# Nanobody design against a DUF4351 domain

An isoleucine on a helix rich in acidic side chains marks this site on the DUF4351 domain-containing protein from Thermotogota. The binder was a nanobody (VHH). All structures and outcomes here were computed, and nothing was measured at the bench.

Target: MTLAKRLIDRGMKKGLEMGKADVIWKQMIKKFPNLQAAYLDKLKQLDEIRLDILALELLDIQSEEELKNHLPM

Starting nanobody: QVKLEESGGGLVQAGRSLRLSCAASEHISNFRFMGWFRQAPGKERESVAVIYIASGSTSYADSVKGRFTISRDNAKKTLYLQMNSLKPEDTAVYYCAALSRYSPDFDSWGQGTQVTVSS

Structure prediction before any mutation:
Amino acid sequence: MTLAKRLIDRGMKKGLEMGKADVIWKQMIKKFPNLQAAYLDKLKQLDEIRLDILALELLDIQSEEELKNHLPM
Amino acid sequence: QVKLEESGGGLVQAGRSLRLSCAASEHISNFRFMGWFRQAPGKERESVAVIYIASGSTSYADSVKGRFTISRDNAKKTLYLQMNSLKPEDTAVYYCAALSRYSPDFDSWGQGTQVTVSS
């Protein structure tokens, strides 16, 4: 289990998924500054496994189109 | 053509343990992710556990955290799922899957192995 995953697992159960999605969103905006707010809503629909896959793949995603493949669009 | 073959399913009493194996036809290092999924009768297939092959980082569904452990043995080309403290709700066909291309959709799937947990 990675350090990032361990830190998320220590969080409160109630806020765990929101905190993980918020961190991923900040990374997404840093990489693609013009993302529409609708992408946050779609990110929040992902289960924990899909969020973890996206978190690990985000550095390799090179376009908004590739990012969309990870979301329920 | 990647081939995945699950084994180790069966009938077990609640509270007991079971270990699933998934033999791959090629080196596991060729995949980005591998994982276990399950489907109960009349329900949609759901994610159980995933492992990022390069780092060994793992992720689990909430319903199995603390009870199930995904692992791999690269030398044996095998993925494992250790299932402890089994519950009747864990009854399902369990599928091994792999993701080799840059995509969120797993592109290789096994035929599945039945796990039945009796109360």

Numbering runs sequentially along each chain, without an antibody scheme. That isoleucine, target Ile53, lay against the nanobody's Phe33 and Phe106. Target Ile49 and Leu56 extended the nonpolar patch, with Glu48, Asp52, Glu57 and Asp60 alongside. All mutations were in the nanobody, and each design was built on and compared with the current lead, initially the starting sequence.

## 1. Ser59 to Gly, Tyr102 to Arg

Ser59 in CDR2 hydrogen-bonded to target Asp52, and Tyr102 in CDR3 rested against target Asp60. The double mutant was less likely to bind, by the model, and had no reliable pose. Glycine lacks serine's hydroxyl, a possible cause, but the two mutations could not be separated.

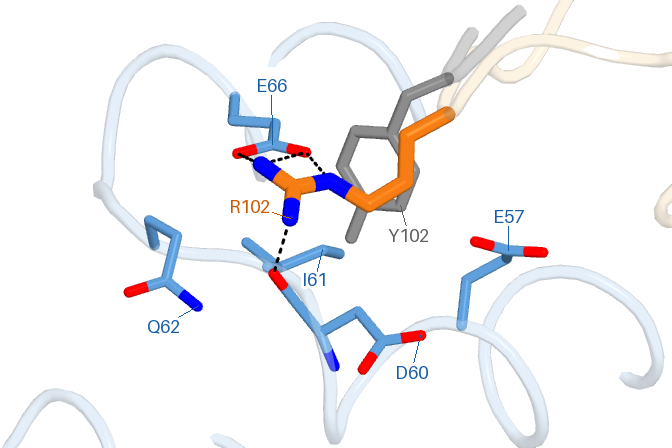
Tyr102 to Arg near target Glu57, Asp60 and Ile61, with the old side chain gray, the new one orange and target residues blue. Dashes in these pictures mark polar contacts in a single prediction; some don't hold up in repeat predictions, and the text doesn't count them.

## 2. Arg32 to Ser, Tyr102 to Pro

Arg32 in CDR1 formed salt bridges with target Glu57 and Asp60, the latter also touched by Tyr102. These mutations were predicted to be damaging, and the nanobody could not be placed with confidence. Removing a positive charge opposite two carboxylates may have been the cost.

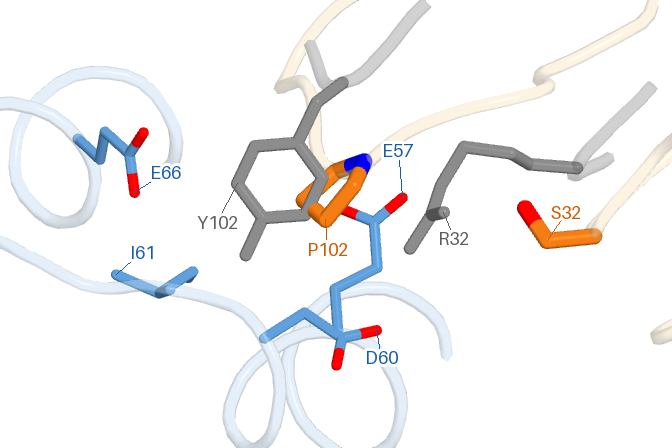
Arg32 to Ser and Tyr102 to Pro beside target Glu57, Asp60 and Ile61.

## 3. Phe33 to Leu, Phe106 to Pro

Phe33 in CDR1 covered target Ile53, Leu56 and Glu57, while Phe106 in CDR3 also met Ile53. The model rated the variant less likely to bind and found no dependable pose. Losing both rings probably left the nonpolar patch poorly covered.

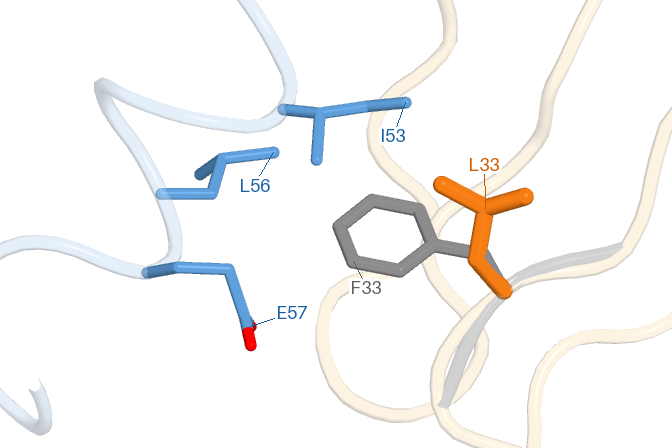
Phe33 to Leu, laid onto the earlier pose, with target Ile53, Leu56 and Glu57.

## 4. Arg32 to Gly, Tyr102 to Lys

Arg32 paired with target Glu57 and Asp60, and Tyr102 leaned on Asp60. The change was predicted to be damaging, leaving the binding geometry uncertain. Although lysine kept the net charge the same, it apparently could not stand in for the arginine from another loop.

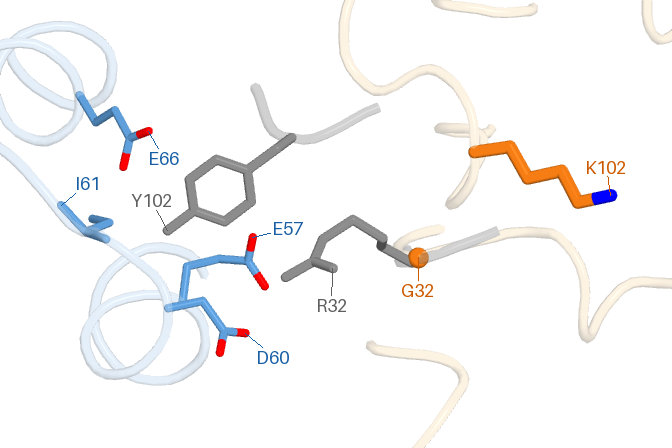
Arg32 to Gly and Tyr102 to Lys, laid onto the earlier pose, with target Glu57 and Asp60.

## 5. Phe106 to Leu

Phe106 sat against target Ile53. This single mutation made binding less likely in the model, and no convincing pose emerged. Leucine is also hydrophobic, so the position seems to need the size or flat face of an aromatic ring.

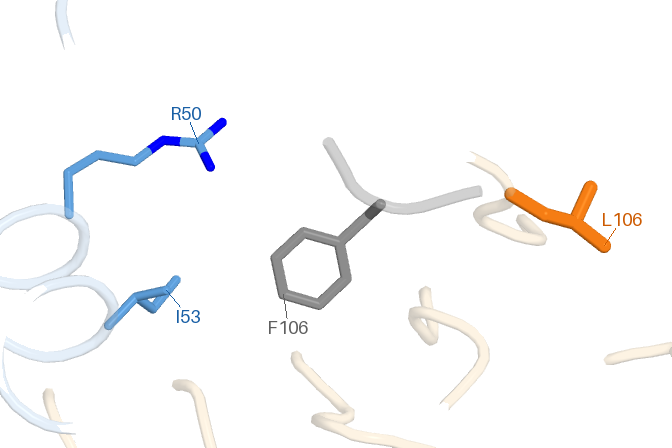
Phe106 to Leu, laid onto the earlier pose, with target Arg50 and Ile53.

## 6. Tyr102 to Lys, Pro104 to Arg

Tyr102 contacted target Asp60. Pro104, also in CDR3, lay against target Asn69 and His70 and made a backbone hydrogen bond to target Arg50. The pair was predicted to be tolerated, and the lead stayed unchanged.

Lys102 found no lasting partner, and Arg104 touched only target Asn69. Nanobody Asp105 gained a salt bridge to target Arg50 while Arg32 lost its bridge to target Asp60, perhaps an even trade. Tolerance of Lys102 here pointed toward Arg32 as the problem in design 4.

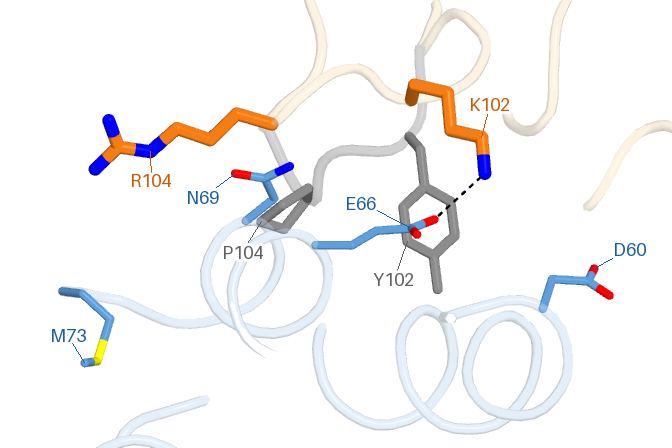
Tyr102 to Lys and Pro104 to Arg near target Asp60, Glu66 and Asn69, with the old binder laid onto the new pose.

## 7. Pro104 to Thr

This mutation replaced only the proline that touched target Arg50, Asn69 and His70. By the model, binding was about as likely as before. Thr104 retained target Asn69, and Asp105 again paired with target Arg50, while the Arg32 bridge and Tyr102 contact to target Asp60 disappeared. CDR3 seemed able to settle in more than one way.

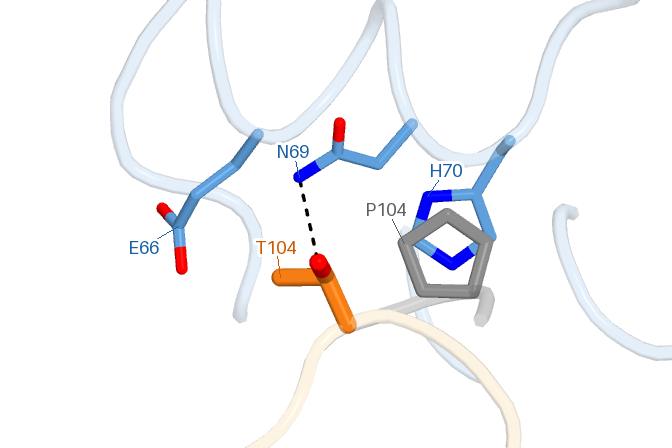
Pro104 to Thr near target Glu66, Asn69 and His70, with the old binder laid onto the new pose.

## 8. Tyr52 to Asp

Tyr52 in CDR2 lay against target Leu56. Its replacement was predicted to be damaging and gave no trustworthy pose. Aspartate removed the ring covering the leucine and brought negative charge toward an acidic helix, and either could explain the result.

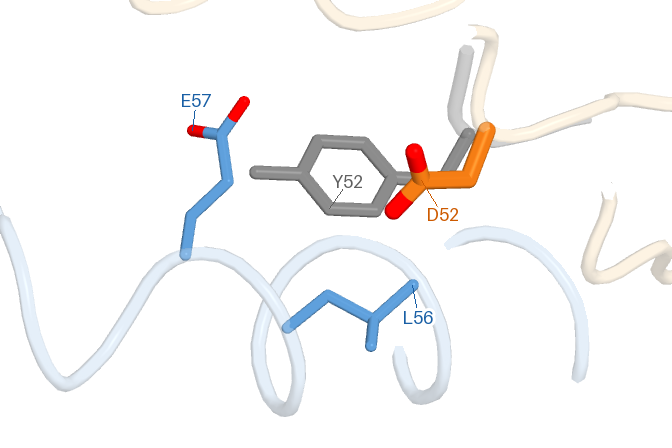
Tyr52 to Asp beside target Leu56 and Glu57.

## 9. Ser57 to Gly, Tyr102 to Ser

Ser57 in CDR2 had no regular contact with the target, whereas Tyr102 touched target Asp60. The model saw little difference from the current lead. Gly57 remained out of contact, and Ser102 hydrogen-bonded to target Glu57. The tyrosine ring again looked dispensable.

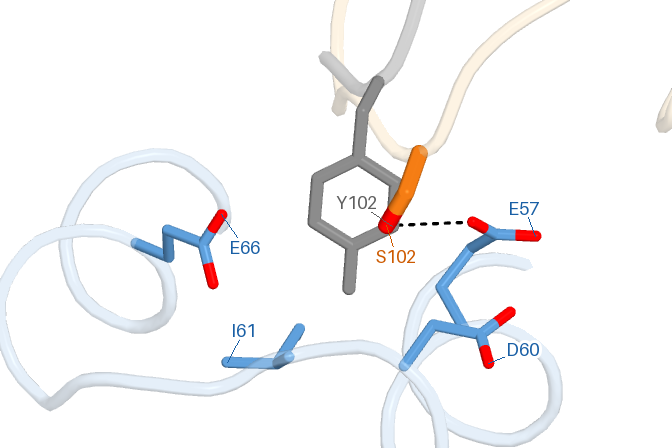
Tyr102 to Ser near target Glu57, Asp60 and Ile61.

## 10. Ser59 to Arg, Pro104 to Leu

Ser59 hydrogen-bonded to target Asp52, and Pro104 met target Arg50, Asn69 and His70. This design was less likely to bind, by the model, and its pose was unresolved. Since position 104 had accepted arginine and threonine, suspicion fell on Arg59, which may have been too bulky despite its complementary charge. Leu104 was not ruled out.

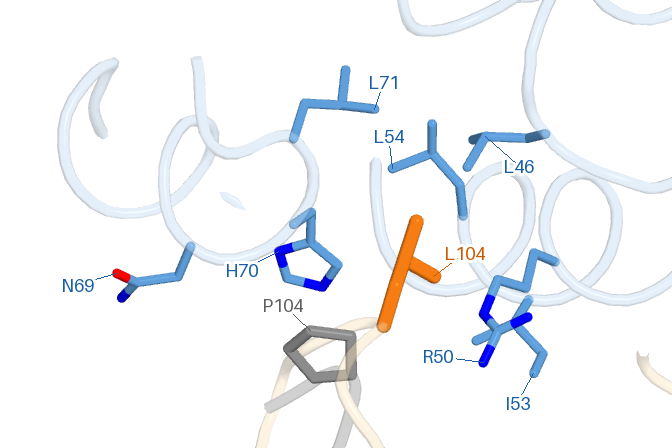
Pro104 to Leu among target Arg50, Ile53, Asn69 and His70.

## 11. Ser55 to Asn, Tyr102 to Pro

Ser55 in CDR2 made no consistent target contact, and Tyr102 rested on target Asp60. Together the mutations were predicted to be advantageous, and both passed into the new lead.

Asn55 stayed clear of the target and Pro102 only grazed target Glu57 and Asp60, so contacts did not explain the gain. Proline may have stiffened CDR3 in a useful shape, though neither mutation was tested alone. Its presence here also implicated the loss of Arg32 in design 2.

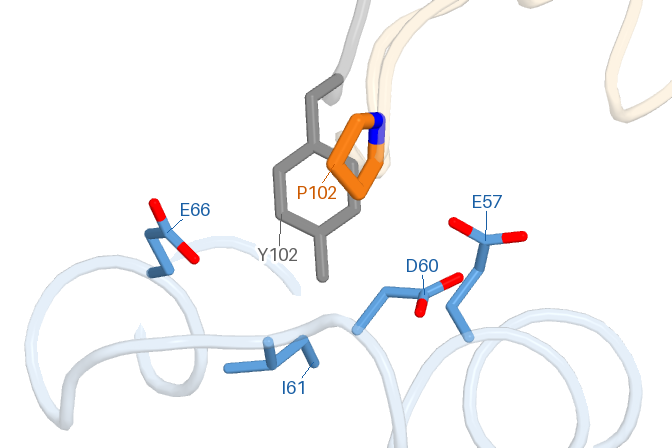
Tyr102 to Pro near target Glu57, Asp60 and Ile61.

## 12. Tyr52 to Leu, Ser59 to Glu

In the current lead, Tyr52 covered target Leu56, and Ser59 nestled against target Ile49 and Asp52, hydrogen-bonding to the latter. The variant was far less likely to bind, by the model, with no credible pose. It lost an aromatic ring and put a carboxylate where one could repel target Asp52; both may have contributed.

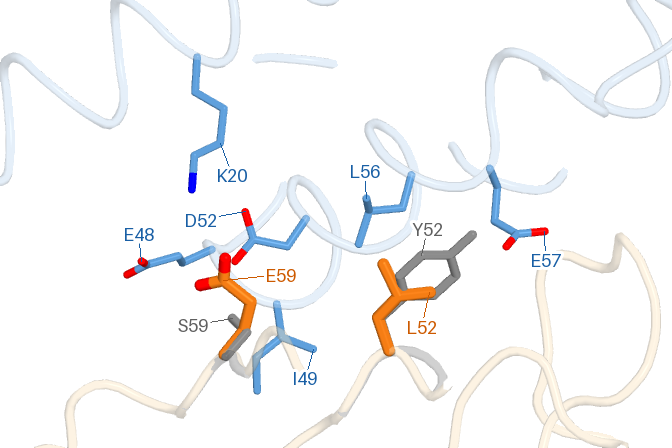
Tyr52 to Leu and Ser59 to Glu, laid onto the earlier pose, with target Ile49, Asp52 and Leu56.

## 13. Ile28 to Leu, Phe31 to Leu

Neither of these CDR1 residues held a steady contact with the target. The mutations were predicted to be tolerated but brought no gain, so they were not kept. The leucines also stayed off the interface, which probably explains the indifference.

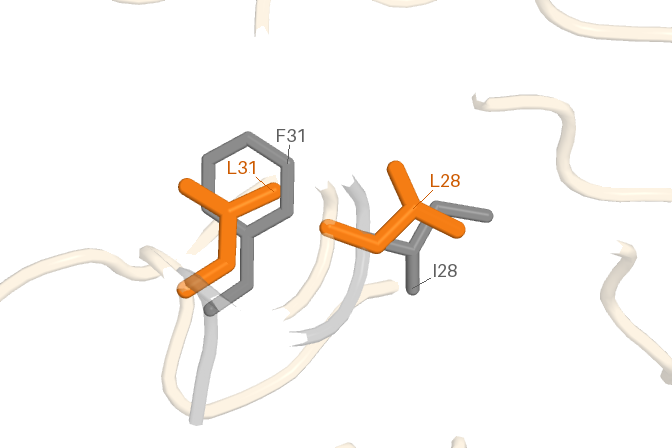
Ile28 to Leu and Phe31 to Leu, with no target residue close enough to be drawn.

## 14. Arg101 to Leu

Arg101 in CDR3 only brushed target Glu57. Predicted binding was essentially unchanged, as was the lead. Leu101 made no stable contact, and framework Asp62 lost both a salt bridge to target Lys13 and an unfavorable approach to target Glu17. This peripheral arginine apparently contributed little.

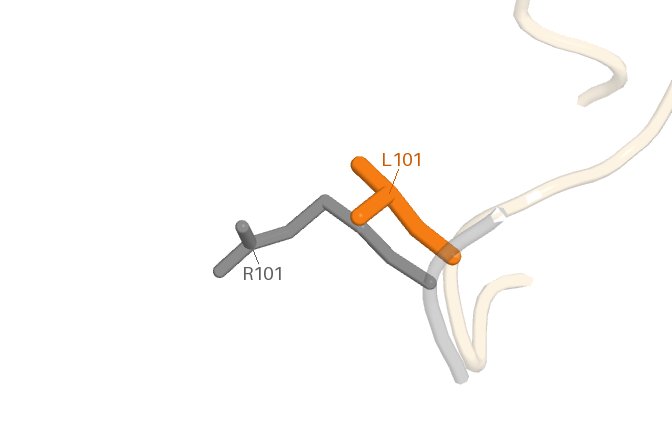
Arg101 to Leu, with no target residue near enough to be shown.

## 15. Phe33 to Trp

Phe33 spanned target Ile53, Leu56 and Glu57. With tryptophan the nanobody was more likely to bind, by the model, and this design became the current lead. Trp33 kept the packing on target Ile53 and Leu56 and added a hydrogen bond to target Glu57. An indole probably suits this boundary because its rings cover nonpolar side chains while its NH can donate to a carboxylate.

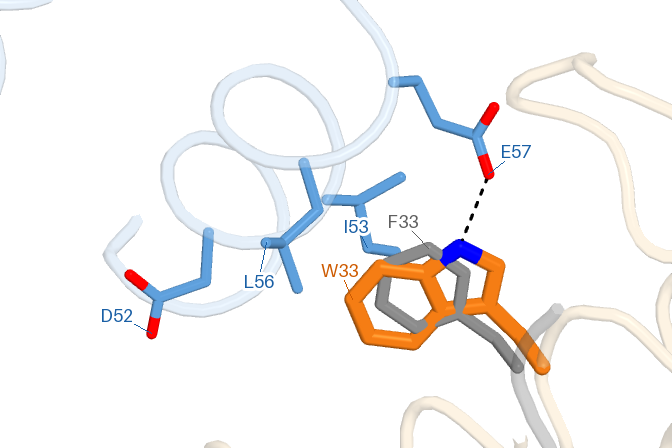
Phe33 to Trp against target Asp52, Ile53, Leu56 and Glu57.

## 16. Ser59 to Glu, Pro102 to Glu

Ser59 touched target Ile49 and hydrogen-bonded to target Asp52, while Pro102 skimmed target Glu57 and Asp60. The prediction was severely damaging, and no pose could be trusted. Both glutamates were introduced opposite acidic residues, making repulsion a likely explanation.

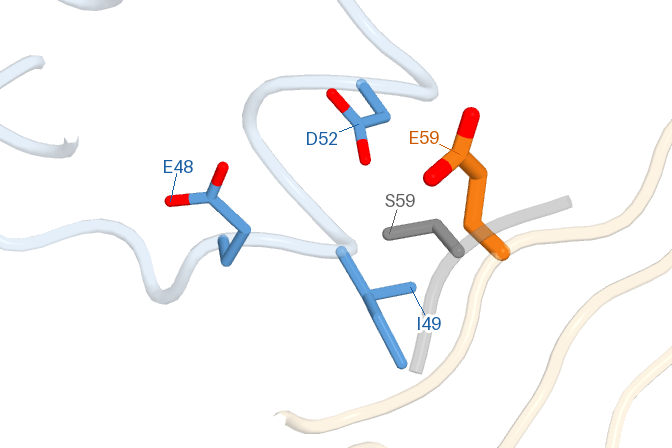
Ser59 to Glu near target Glu48, Ile49 and Asp52.

## 17. Pro104 to Gly, Phe106 to Trp

Pro104 contacted target Asn69 and His70 and bonded through its backbone to target Arg50. Phe106 lay on target Ile53. The combination was predicted to be advantageous, and both mutations joined the lead.

Gly104 made a backbone hydrogen bond to target His70, and Trp106 stayed on target Ile53. Elsewhere, Arg32 gained packing against target Glu57, Trp33 against target Asp52, and framework-adjacent Val50 of CDR2 against target Ile53. A flexible glycine and a larger ring may have let the nanobody seat more closely, but their separate shares are unknown.

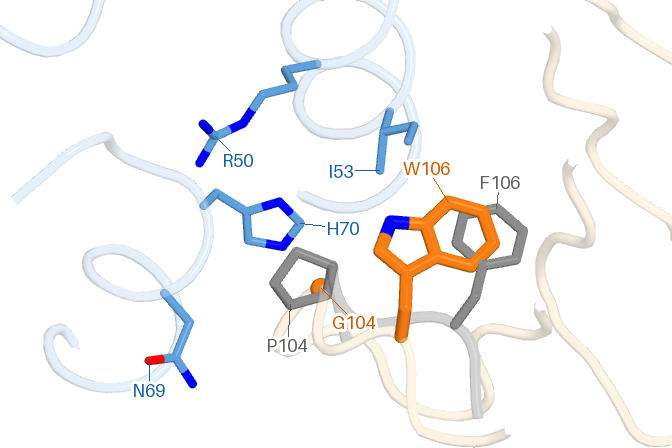
Pro104 to Gly and Phe106 to Trp with target Arg50, Ile53, Asn69 and His70.

## 18. Ser59 to Asp, Leu99 to Ile

Ser59 still packed against target Ile49 and hydrogen-bonded to target Asp52. Leu99 in CDR3 was in marginal contact with target Ile53. The model judged this design far less likely to bind.

Asp59 sat close to the like-charged target Asp52, and Ile99 had no steady contact. Trp33 lost its packing on target Asp52, Pro102 its packing on target Ile61, and framework Lys65 its salt bridge to target Glu48. Repulsion at position 59 plausibly loosened the interface, though Ile99 may have shared the blame.

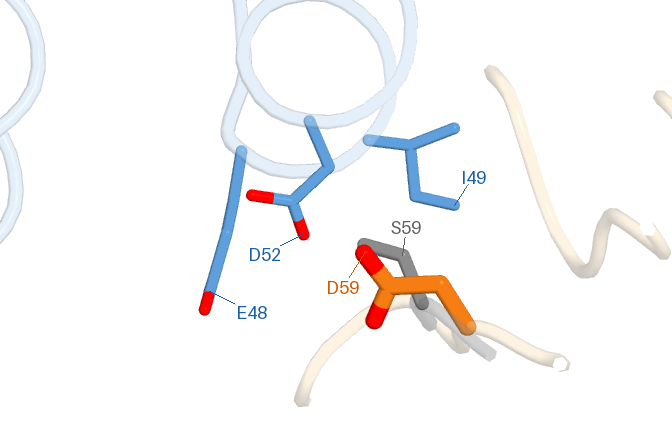
Ser59 to Asp near target Glu48, Ile49 and Asp52.

## The resulting nanobody

Design 17 was the best overall, carrying Phe33 to Trp, Ser55 to Asn, Tyr102 to Pro, Pro104 to Gly and Phe106 to Trp. By the model, it was far more likely to bind than the starting nanobody, and its interface was confidently predicted.

Final sequence: QVKLEESGGGLVQAGRSLRLSCAASEHISNFRWMGWFRQAPGKERESVAVIYIANGSTSYADSVKGRFTISRDNAKKTLYLQMNSLKPEDTAVYYCAALSRPSGDWDSWGQGTQVTVSS

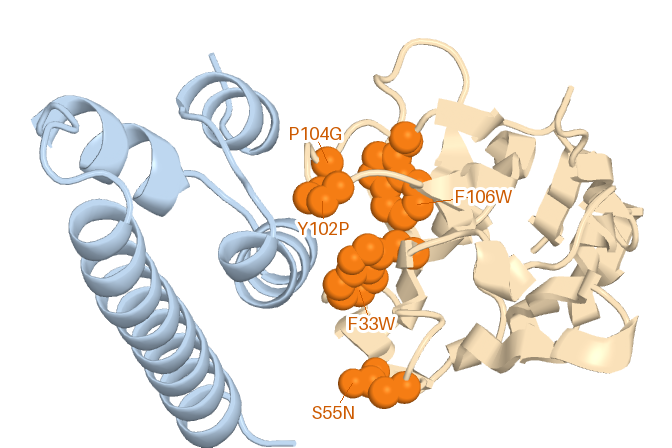
The final complex, with the target pale blue, the nanobody pale orange and side chains that differ from the start as orange spheres.

## What the predictions favor

The predictions favored large aromatics over target Ile53 and Leu56: tryptophan at nanobody position 33, where it also bonded to target Glu57, phenylalanine or tryptophan at 106, and tyrosine at 52. Every design that put a smaller, nonaromatic residue at one of these positions fared worse. Nanobody Ser47 and Val50 covered neighboring target Ile49.

Along the acidic rim, the model preferred Arg32 facing target Glu57 and Asp60, and a small hydrogen-bond donor, Ser59, facing target Asp52. All designs replacing either scored lower, although each carried a second mutation. Lys65 paired with target Glu48 throughout the leads' description of the start and finish.

CDR3 positions 102 and 104 were more permissive. In the final model, the backbones of Pro102, Ser103 and Gly104 all hydrogen-bonded to target His70, suggesting that loop shape mattered more there than side-chain charge. The predictions argued most strongly against adding acidic residues opposite the acidic helix, especially at nanobody position 59.